# Editing a nanobody against glycine cleavage system H protein

A histidine, set in a loop between a glutamate and a pair of leucines, marks this site on bacterial glycine cleavage system H protein. Nearby lie a proline-bearing loop and a glutamine-rich helix.

Target sequence: MSNPSNLRYAPTHEWAKQDGDVVTIGVTAFAIEQLTEPTYLELPTVGAELKAGDKFGIIESYKSTSDLYSPVAGTVIERNEPLVDDGPTKRKGDPKPVNDDAFGAGWMVKIKLAPGATLEHLLTAAQYDQQLASEGH

Starting nanobody: QVQLQESGGGLVQAGGSLRLSCAASGNIGPIPYVGWYRQAPGKEREFVAAITNDGITNYADSVKGRFTISRDNAKNTVYLQMNSLKPEDTAVYYCASLFTGYWGQGTQVTVSS

Here is the predicted structure of the unmutated complex.
């Protein structure tokens, strides 16, 4: 399965799934292919306010570290808690779902869209695929 | 660091045209996704248009058919051709490198009736 047609994409390899005024965010399978298997994920706290293009987190592998950028403006209302460390309980996060199911179980945060925010600036799957091809992938 | 510099703003009568330019400089290669946002007094900044390094374009519905974005990668410059201007297009127009945090200082466009 390539990049799902019902999602919108940032050129920085984040995907956005819109369900009304709630947008679910993750990274593409291509992003994970380039990073290799992630070993660590840092995400914002629930309640954080983001603008489109804000850095919202960090994803790391043994090979490299990458910043995560929000494709949309809004407020974080949910995070995929099993993926990230929980400081109070000292449970280590497990980002394996990001590797295994980037477009599904690997989702990272849900954003309540800011008033007036749209996804007009994001790429369709076809546009994202064309960007990847033009970059030699 | 990267700097984005807008030019081409000004005063124009309704129905007229302007062409904005956004020149990029600094220690980076071609900017992969460059766009224009605008902000009228008392309003939120809104998306206008964007173009990828490969020439794929996106437009806000409010400007489709009137505005055309293009780029010259050799000059690291993006252009916004604005035709059939309306008073509602009056705003400060910002060039931005989307998803990298780089913004220009803005250029004023004023459309008189």
């Amino acid at each position: 399965m390539s990049n799902p047609s019902n999602l919108r994409y940032a050129p920085t390899h984040e995907w956005a799934k819109q369900d009304g005024d709630v947008v679910t965010i993750g990274v593409t399978a291509f992003a994970i292919e380039q990073l290799t298997e992630p070993t660590y994920l840092e995400l914002p706290t629930v309640g954080a306010e983001l603008k489109a293009g804000d850095k919202f987190g960090i994803i790391e592998s043994y090979k490299s570290t990458s910043d995560l950028y929000s494709p949309v403006a809004g407020t974080v209302i949910e995070r995929n808690e099993p993926l990230v460390d929980d400081g109070p309980t000292k449970r280590k996060g497990d980002p394996k779902p990001v590797n295994d199911d980037a477009f599904g179980a690997g989702w990272m945060v849900k954003i309540k869209l800011a008033p007036g925010a749209t996804l007009e600036h994001l790429l369709t799957a076809a546009q994202y695929d064309q960007q990847l091809a033009s970059e030699g992938h | 660091q990267v700097q984005l510099q807008e030019s081409g703003g000004g005063l124009v009568q309704a129905g007229g045209s302007l062409r904005l330019s956004c020149a990029a400089s600094g220690n980076i290669g071609p900017i992969p996704y460059v766009g224009w946002y605008r902000q009228a007094p008392g309003k939120e900044r809104e998306f206008v248009a964007a173009i990828t390094n490969d020439g794929i374009t996106n437009y806000a519905d409010s400007v489709k058919g009137r505005f055309t974005i293009s780029r010259d990668n050799a000059k690291n410059t993006v252009y916004l051709q604005m035709n059939s201007l309306k008073p509602e297009d009056t705003a400060v127009y910002y060039c931005a490198s989307l998803f990298t945090g780089y913004w220009g200082q803005g250029t004023q466009v004023t459309v008189s009736s």

Every structure and outcome here is a computer prediction, not a laboratory measurement. Residues are numbered sequentially along each chain, without an antibody numbering scheme.

Initially, the binder's Tyr33 rests against target Pro11 and Leu123 and hydrogen-bonds to the His121 backbone. Binder Phe99 nestles among target loop residues, while the binder's CDR2 loop meets the helix. Each trial edits the best design so far and is compared with it.

## Trial 1: p.Pro32Ile + p.Asp54Gly

True or false: do these edits weaken predicted binding?

Result: False; it becomes much stronger, and both edits are kept. In CDR1, Ile32 brushes target Pro11, Gln131 and Glu135, where proline made no lasting contact. In CDR2, Gly54 only grazes the helix, where aspartate leaned on target Ser134. Binder Thr52 and Asn53 gain hydrogen bonds to target Gln131. The loop may settle better, though neither edit can be credited alone.

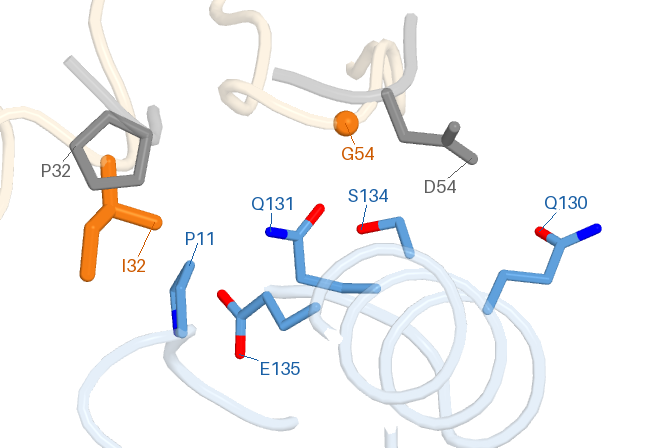
Edits p.Pro32Ile + p.Asp54Gly near target Pro11, Gln131, Ser134 and Glu135, with old side chains gray, new ones orange and target residues blue. These views use one predicted model apiece and draw its polar contacts as dashes; the text counts only contacts that most of the models share.

## Trial 2: p.Ile31Leu + p.Tyr33Thr

How, do these edits change binding?

Result: They sharply erode predicted binding, leaving no reliable docking arrangement. Binder Ile31 had no lasting contact, so suspicion falls on position 33. Threonine is probably too short to replace tyrosine's reach to target Pro11, Leu123 and the His121 backbone.

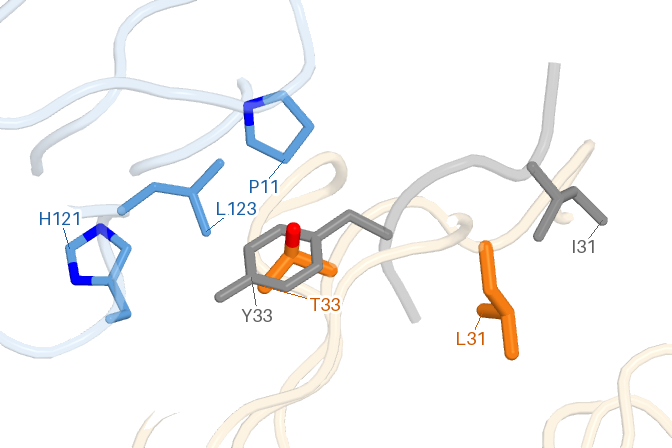
Edits p.Ile31Leu + p.Tyr33Thr, with target Pro11, His121 and Leu123.

## Trial 3: p.Thr52Ser + p.Gly54Leu

Should we consider this variant a downgrade?

Result: Yes, a large predicted downgrade. Binder Ser52 scarcely reaches target Gln131, losing threonine's hydrogen bond and close fit. Leu54 presses against target Gln131 and Ser134, but this added contact does not compensate and may crowd the loop.

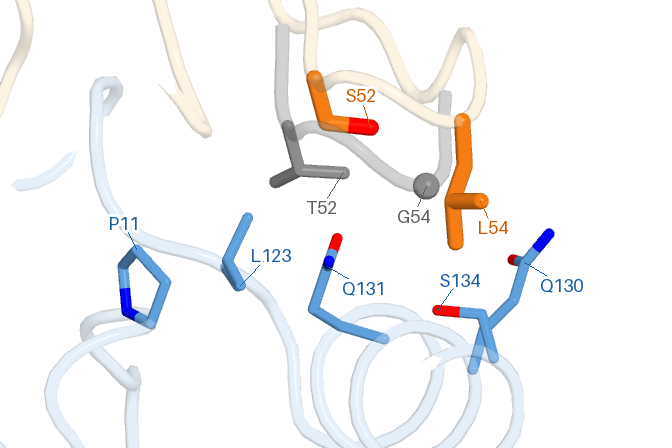
Edits p.Thr52Ser + p.Gly54Leu, with target Gln130, Gln131 and Ser134.

## Trial 4: p.Ile56Val

What does this edit do to affinity?

Result: It raises predicted affinity and is kept. Like isoleucine, valine lies against target Gln127, Gln130 and Gln131. Binder Asn58 trades its hydrogen bond with target Gln127 for bonds to the Glu120 and His121 backbone, while binder Tyr33 stops leaning on that histidine. Removing one carbon plausibly lets CDR2 sit more favorably.

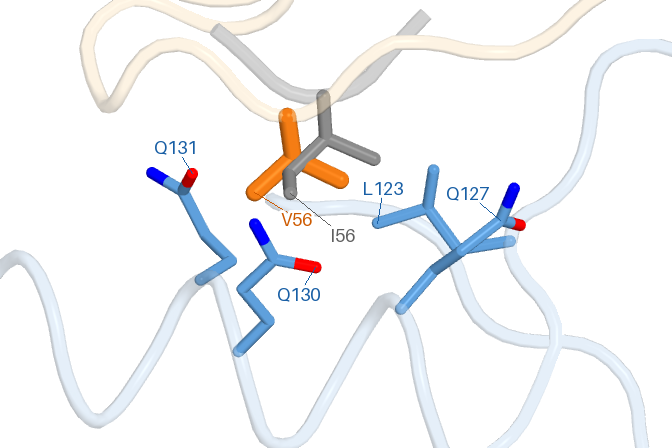
Edit p.Ile56Val, with target Leu123, Gln127, Gln130 and Gln131.

## Trial 5: p.Tyr33Arg

True or false: does this edit make a weaker binder?

Result: True; predicted binding is far weaker, with no dependable placement on the target. This time position 33 changes alone. Arginine can donate hydrogen bonds, but its flexible, charged side chain seems a poor substitute for an aromatic ring against target Pro11 and Leu123.

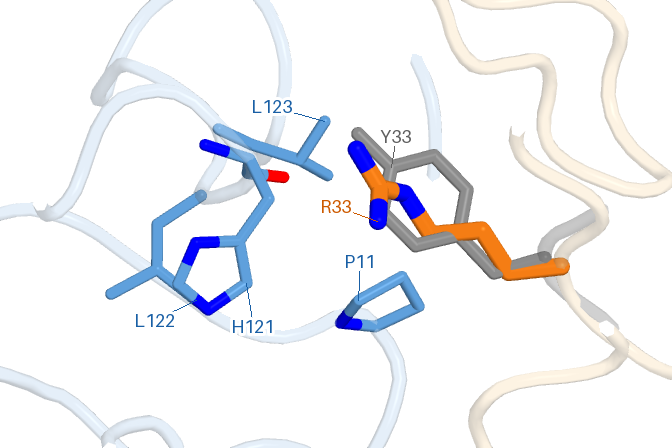
Edit p.Tyr33Arg laid onto the earlier design's pose, with target Pro11, His121 and Leu123.

## Trial 6: p.Gly29Lys + p.Ile31Leu + p.Thr100Ala

How, briefly, do these edits alter binding?

Result: They boost predicted binding, and all are kept. None of these CDR1 and CDR3 positions touches the target consistently, before or after, and binder Phe99 loses contact with target His121. The contacts do not explain the gain. Leu31's presence here further implicates Thr33 in trial 2.

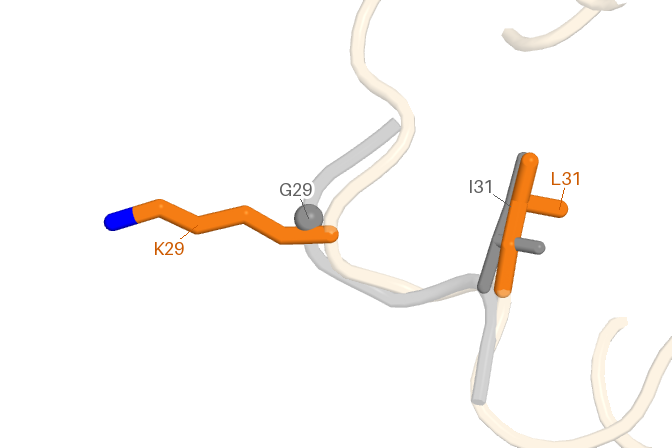
Edits p.Gly29Lys + p.Ile31Leu, with no target residue close enough to draw.

## Trial 7: p.Ile32Val

Would this variant count as a downgrade?

Result: No, it is essentially a lateral move in predicted binding, and Ile32 stays. Both branched hydrophobic side chains rest against target Pro11, so the extra carbon appears dispensable. Binder Phe99 gains contact with target Thr12, without evident benefit.

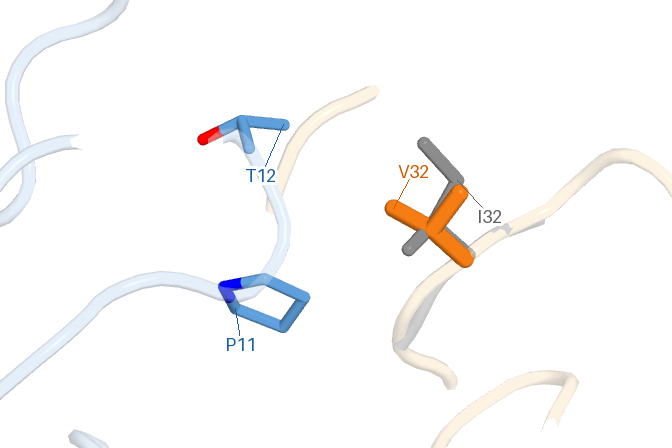
Edit p.Ile32Val, with target Pro11 and Thr12.

## Trial 8: p.Asn58Trp + p.Phe99Tyr

What do these edits do to affinity?

Result: They lower predicted affinity greatly, and the docking becomes uncertain. Binder Asn58 was hydrogen-bonding to the target backbone at Glu120, His121 and Leu122, a pattern bulky tryptophan is unlikely to reproduce. Tyr99 adds a hydroxyl where phenylalanine fitted among target Ala10, Pro11, Gly53 and Pro71. Either change could be responsible.

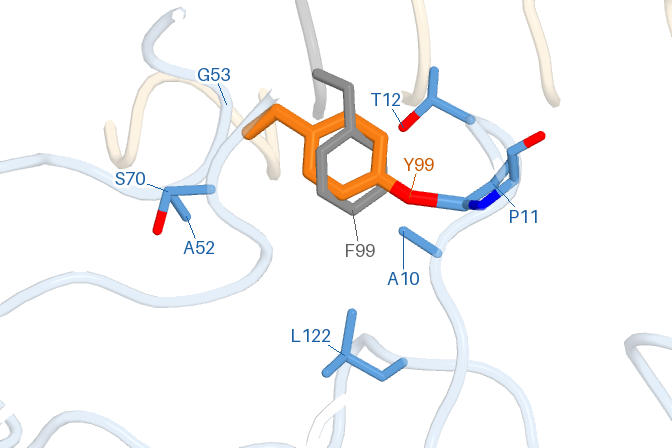
Edit p.Phe99Tyr, with target Ala10, Pro11, Gly53 and Leu122.

## Trial 9: p.Tyr33Met + p.Asn58Tyr + p.Leu98Trp

True or false: do these edits loosen the binder's predicted hold?

Result: True, drastically, and no convincing complex emerges. In the binder, Met33 lacks tyrosine's ring and hydroxyl, Tyr58 lacks the amide that bonded to the target backbone, and Trp98 adds bulk where leucine touched target His121. All three disturb contacts around that histidine, so the blame cannot be divided.

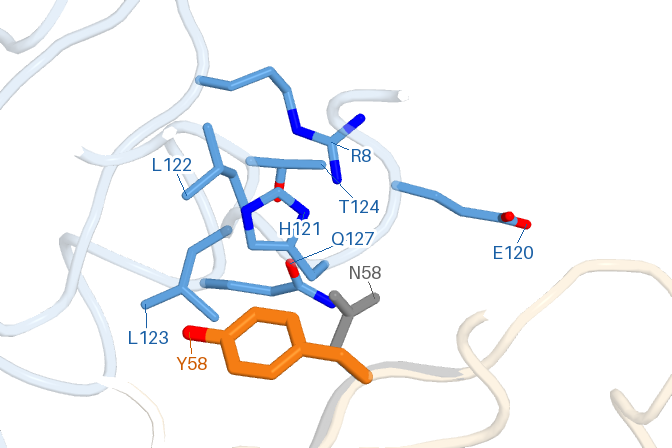
Edit p.Asn58Tyr laid onto the earlier design's pose, with target Glu120, His121 and Leu122.

## Trial 10: p.Asn58Ser + p.Leu98Thr + p.Phe99Ile

In short, how does binding respond to these edits?

Result: Predicted binding erodes severely, with no trustworthy binding position. Each binder side chain shrinks. Ser58 may fall short of the target backbone, Thr98 offers target His121 less nonpolar surface, and Ile99 removes the ring beside target Pro11 and Pro71. Their separate costs are unknown.

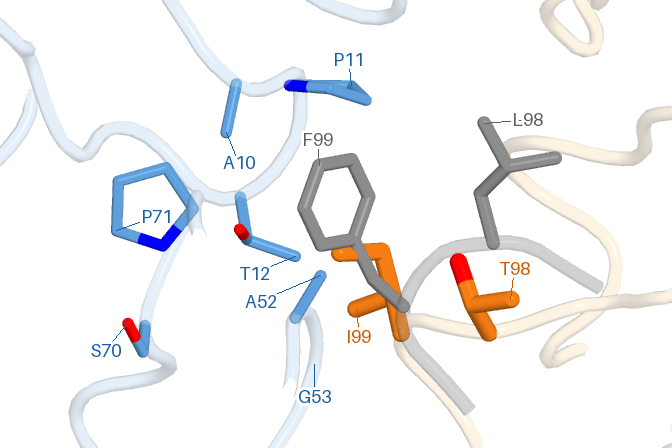
Edits p.Leu98Thr + p.Phe99Ile, with target Ala10, Pro11, Gly53 and Pro71.

## Trial 11: p.Thr52Ile

Is this variant a downgrade from the best design so far?

Result: Yes, a steep one in predicted binding. Isoleucine touches target Leu123 and Gln131 but cannot make threonine's hydrogen bond. Binder Asn53 also loses its bond to Gln131, while binder Ile32 and Tyr33 lose target Pro11 and Leu123, respectively. New contacts from binder Asn58 and Leu98 do not compensate. Together with the serine variant, this suggests that both threonine's hydroxyl and its shape matter.

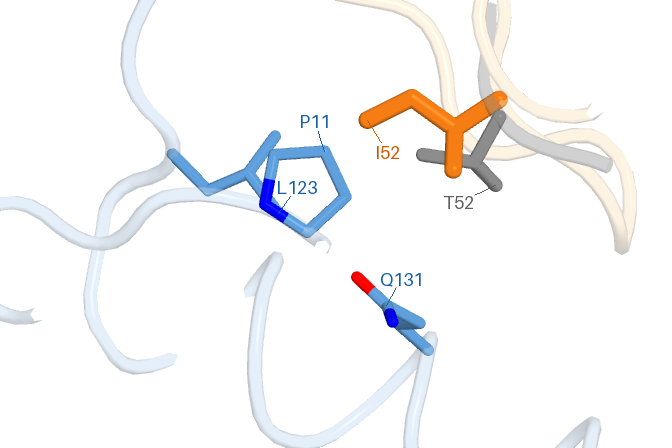
Edit p.Thr52Ile, with target Pro11, Leu123 and Gln131.

## Trial 12: p.Pro30Arg + p.Asn53Ser + p.Gly54Val

What happens to affinity with these edits?

Result: Predicted affinity falls. Binder position 30 makes no lasting contact either way. Ser53 loses asparagine's hydrogen bond to target Gln131, perhaps through shorter reach, while Val54 meets target Ser134. Binder Ile32 leaves target Pro11, and binder Asn58 engages target Gln127. Again, filling position 54 accompanies weaker bonding to Gln131.

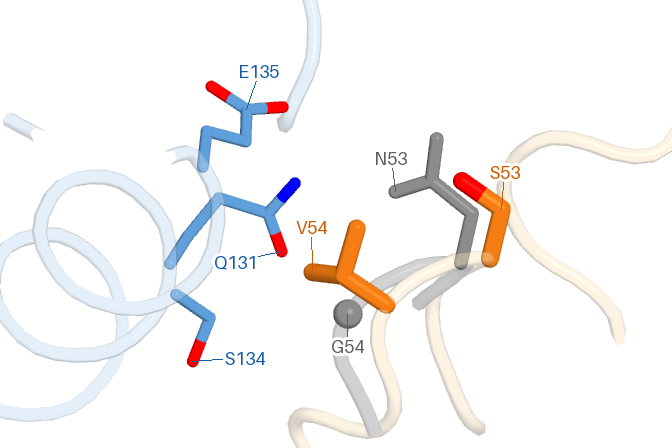
Edits p.Asn53Ser + p.Gly54Val, with target Gln131, Ser134 and Glu135.

## Trial 13: p.Gly54Glu + p.Val56Ile

True or false: is this variant a weaker binder?

Result: True, it is predicted to be much weaker. Binder Glu54 lies against target Gln131, Ser134 and Glu135, where like charges may repel. Ile56 keeps valine's helix contacts, but binder Asn58 returns to target Gln127 and gives up the Glu120 and His121 backbone, reversing the switch in trial 4.

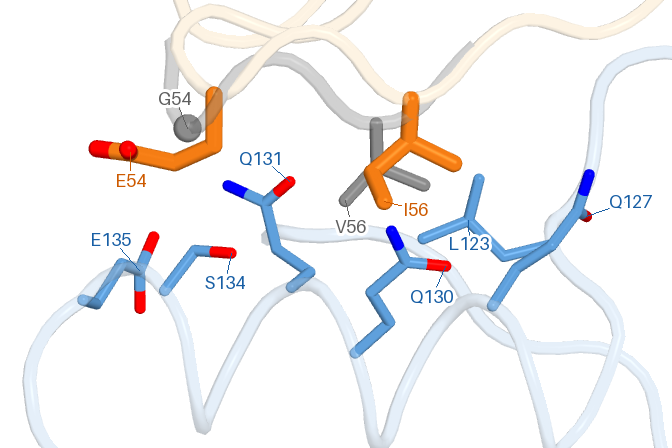
Edits p.Gly54Glu + p.Val56Ile, with target Gln127, Gln131, Ser134 and Glu135.

## Trial 14: p.Ile32Pro + p.Gly54Asp

How does restoring these starting residues change binding?

Result: It erodes predicted binding heavily. Binder Pro32 loses isoleucine's contact with target Pro11, and Asp54 brings negative charge near target Glu135. Binder Thr52 and Asn53 both lose their hydrogen bonds to target Gln131. This mirrors trial 1, again without separating the two edits.

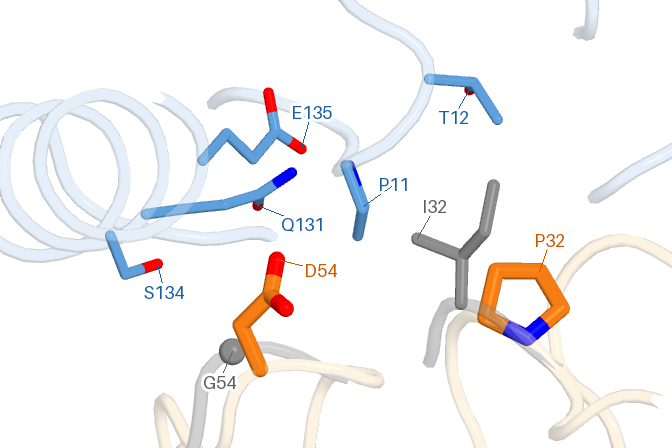
Edits p.Ile32Pro + p.Gly54Asp, with target Pro11, Gln131 and Glu135.

## Trial 15: p.Ile32His + p.Tyr33Asn

Should this variant be judged a downgrade?

Result: Yes, a major predicted downgrade, without a credible docked structure. Both binder positions previously presented nonpolar surface to target Pro11. Histidine and asparagine probably suit that surface poorly, and asparagine lacks tyrosine's reach toward the target His121 backbone.

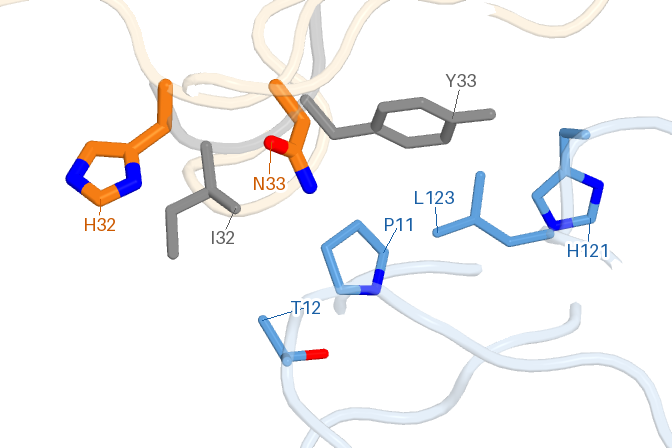
Edits p.Ile32His + p.Tyr33Asn laid onto the earlier design's pose, with target Pro11, His121 and Leu123.

## Trial 16: p.Asn58Gln + p.Leu98Glu

What effect do these edits have on affinity?

Result: They lower predicted affinity sharply. The longer binder Gln58 touches target His121 and hydrogen-bonds to Gln127 and the Leu122 backbone, but loses the backbone bonds to Glu120 and His121. Binder Glu98 meets target Ala52, whereas leucine lay against His121. The amide's extra reach, the new charge or both may be at fault.

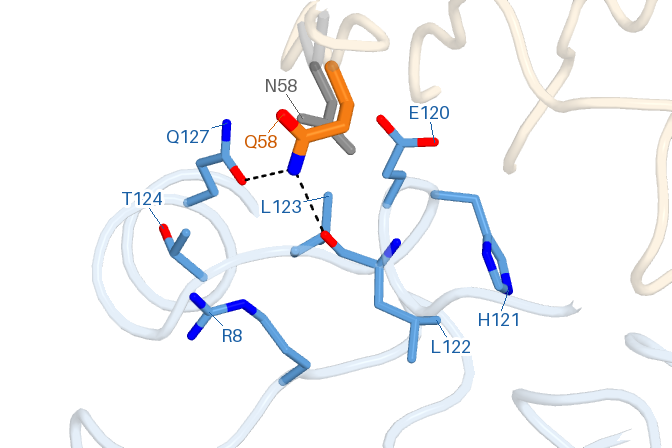
Edit p.Asn58Gln, with target Glu120, His121, Leu122 and Gln127.

## What this target wants from a binder

The best design overall comes from trial 6 and carries p.Gly29Lys + p.Ile31Leu + p.Pro32Ile + p.Asp54Gly + p.Ile56Val + p.Thr100Ala. Its interface is confidently modelled, and its predicted binding is far stronger than the starting nanobody's.

Final sequence: QVQLQESGGGLVQAGGSLRLSCAASGNIKPLIYVGWYRQAPGKEREFVAAITNGGVTNYADSVKGRFTISRDNAKNTVYLQMNSLKPEDTAVYYCASLFAGYWGQGTQVTVSS

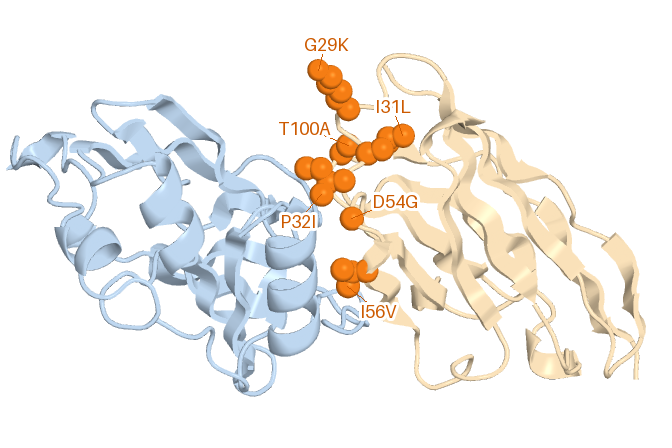
The final complex, with the target pale blue, the binder pale orange and side chains that differ from the start as orange spheres.

Around target Pro11, the predictions favor a branched hydrophobic residue at binder position 32, tyrosine at 33 and phenylalanine at 99. Along the target's His121 loop, they favor the short amide of binder Asn58 for backbone bonding and nonpolar Leu98 against the histidine. Framework residues Phe47 and Asp61 also meet this loop but go untested.

Against the target helix, the predictions favor binder Thr52 and Asn53 bonding to Gln131, glycine at 54 and compact valine at 56. The single edits argue against arginine at 33 and isoleucine at 52. More tentatively, since these changes come in groups, the predictions advise against other replacements for Tyr33, swaps at 58, 98 or 99, and bulk or negative charge at 54, beside target Glu135.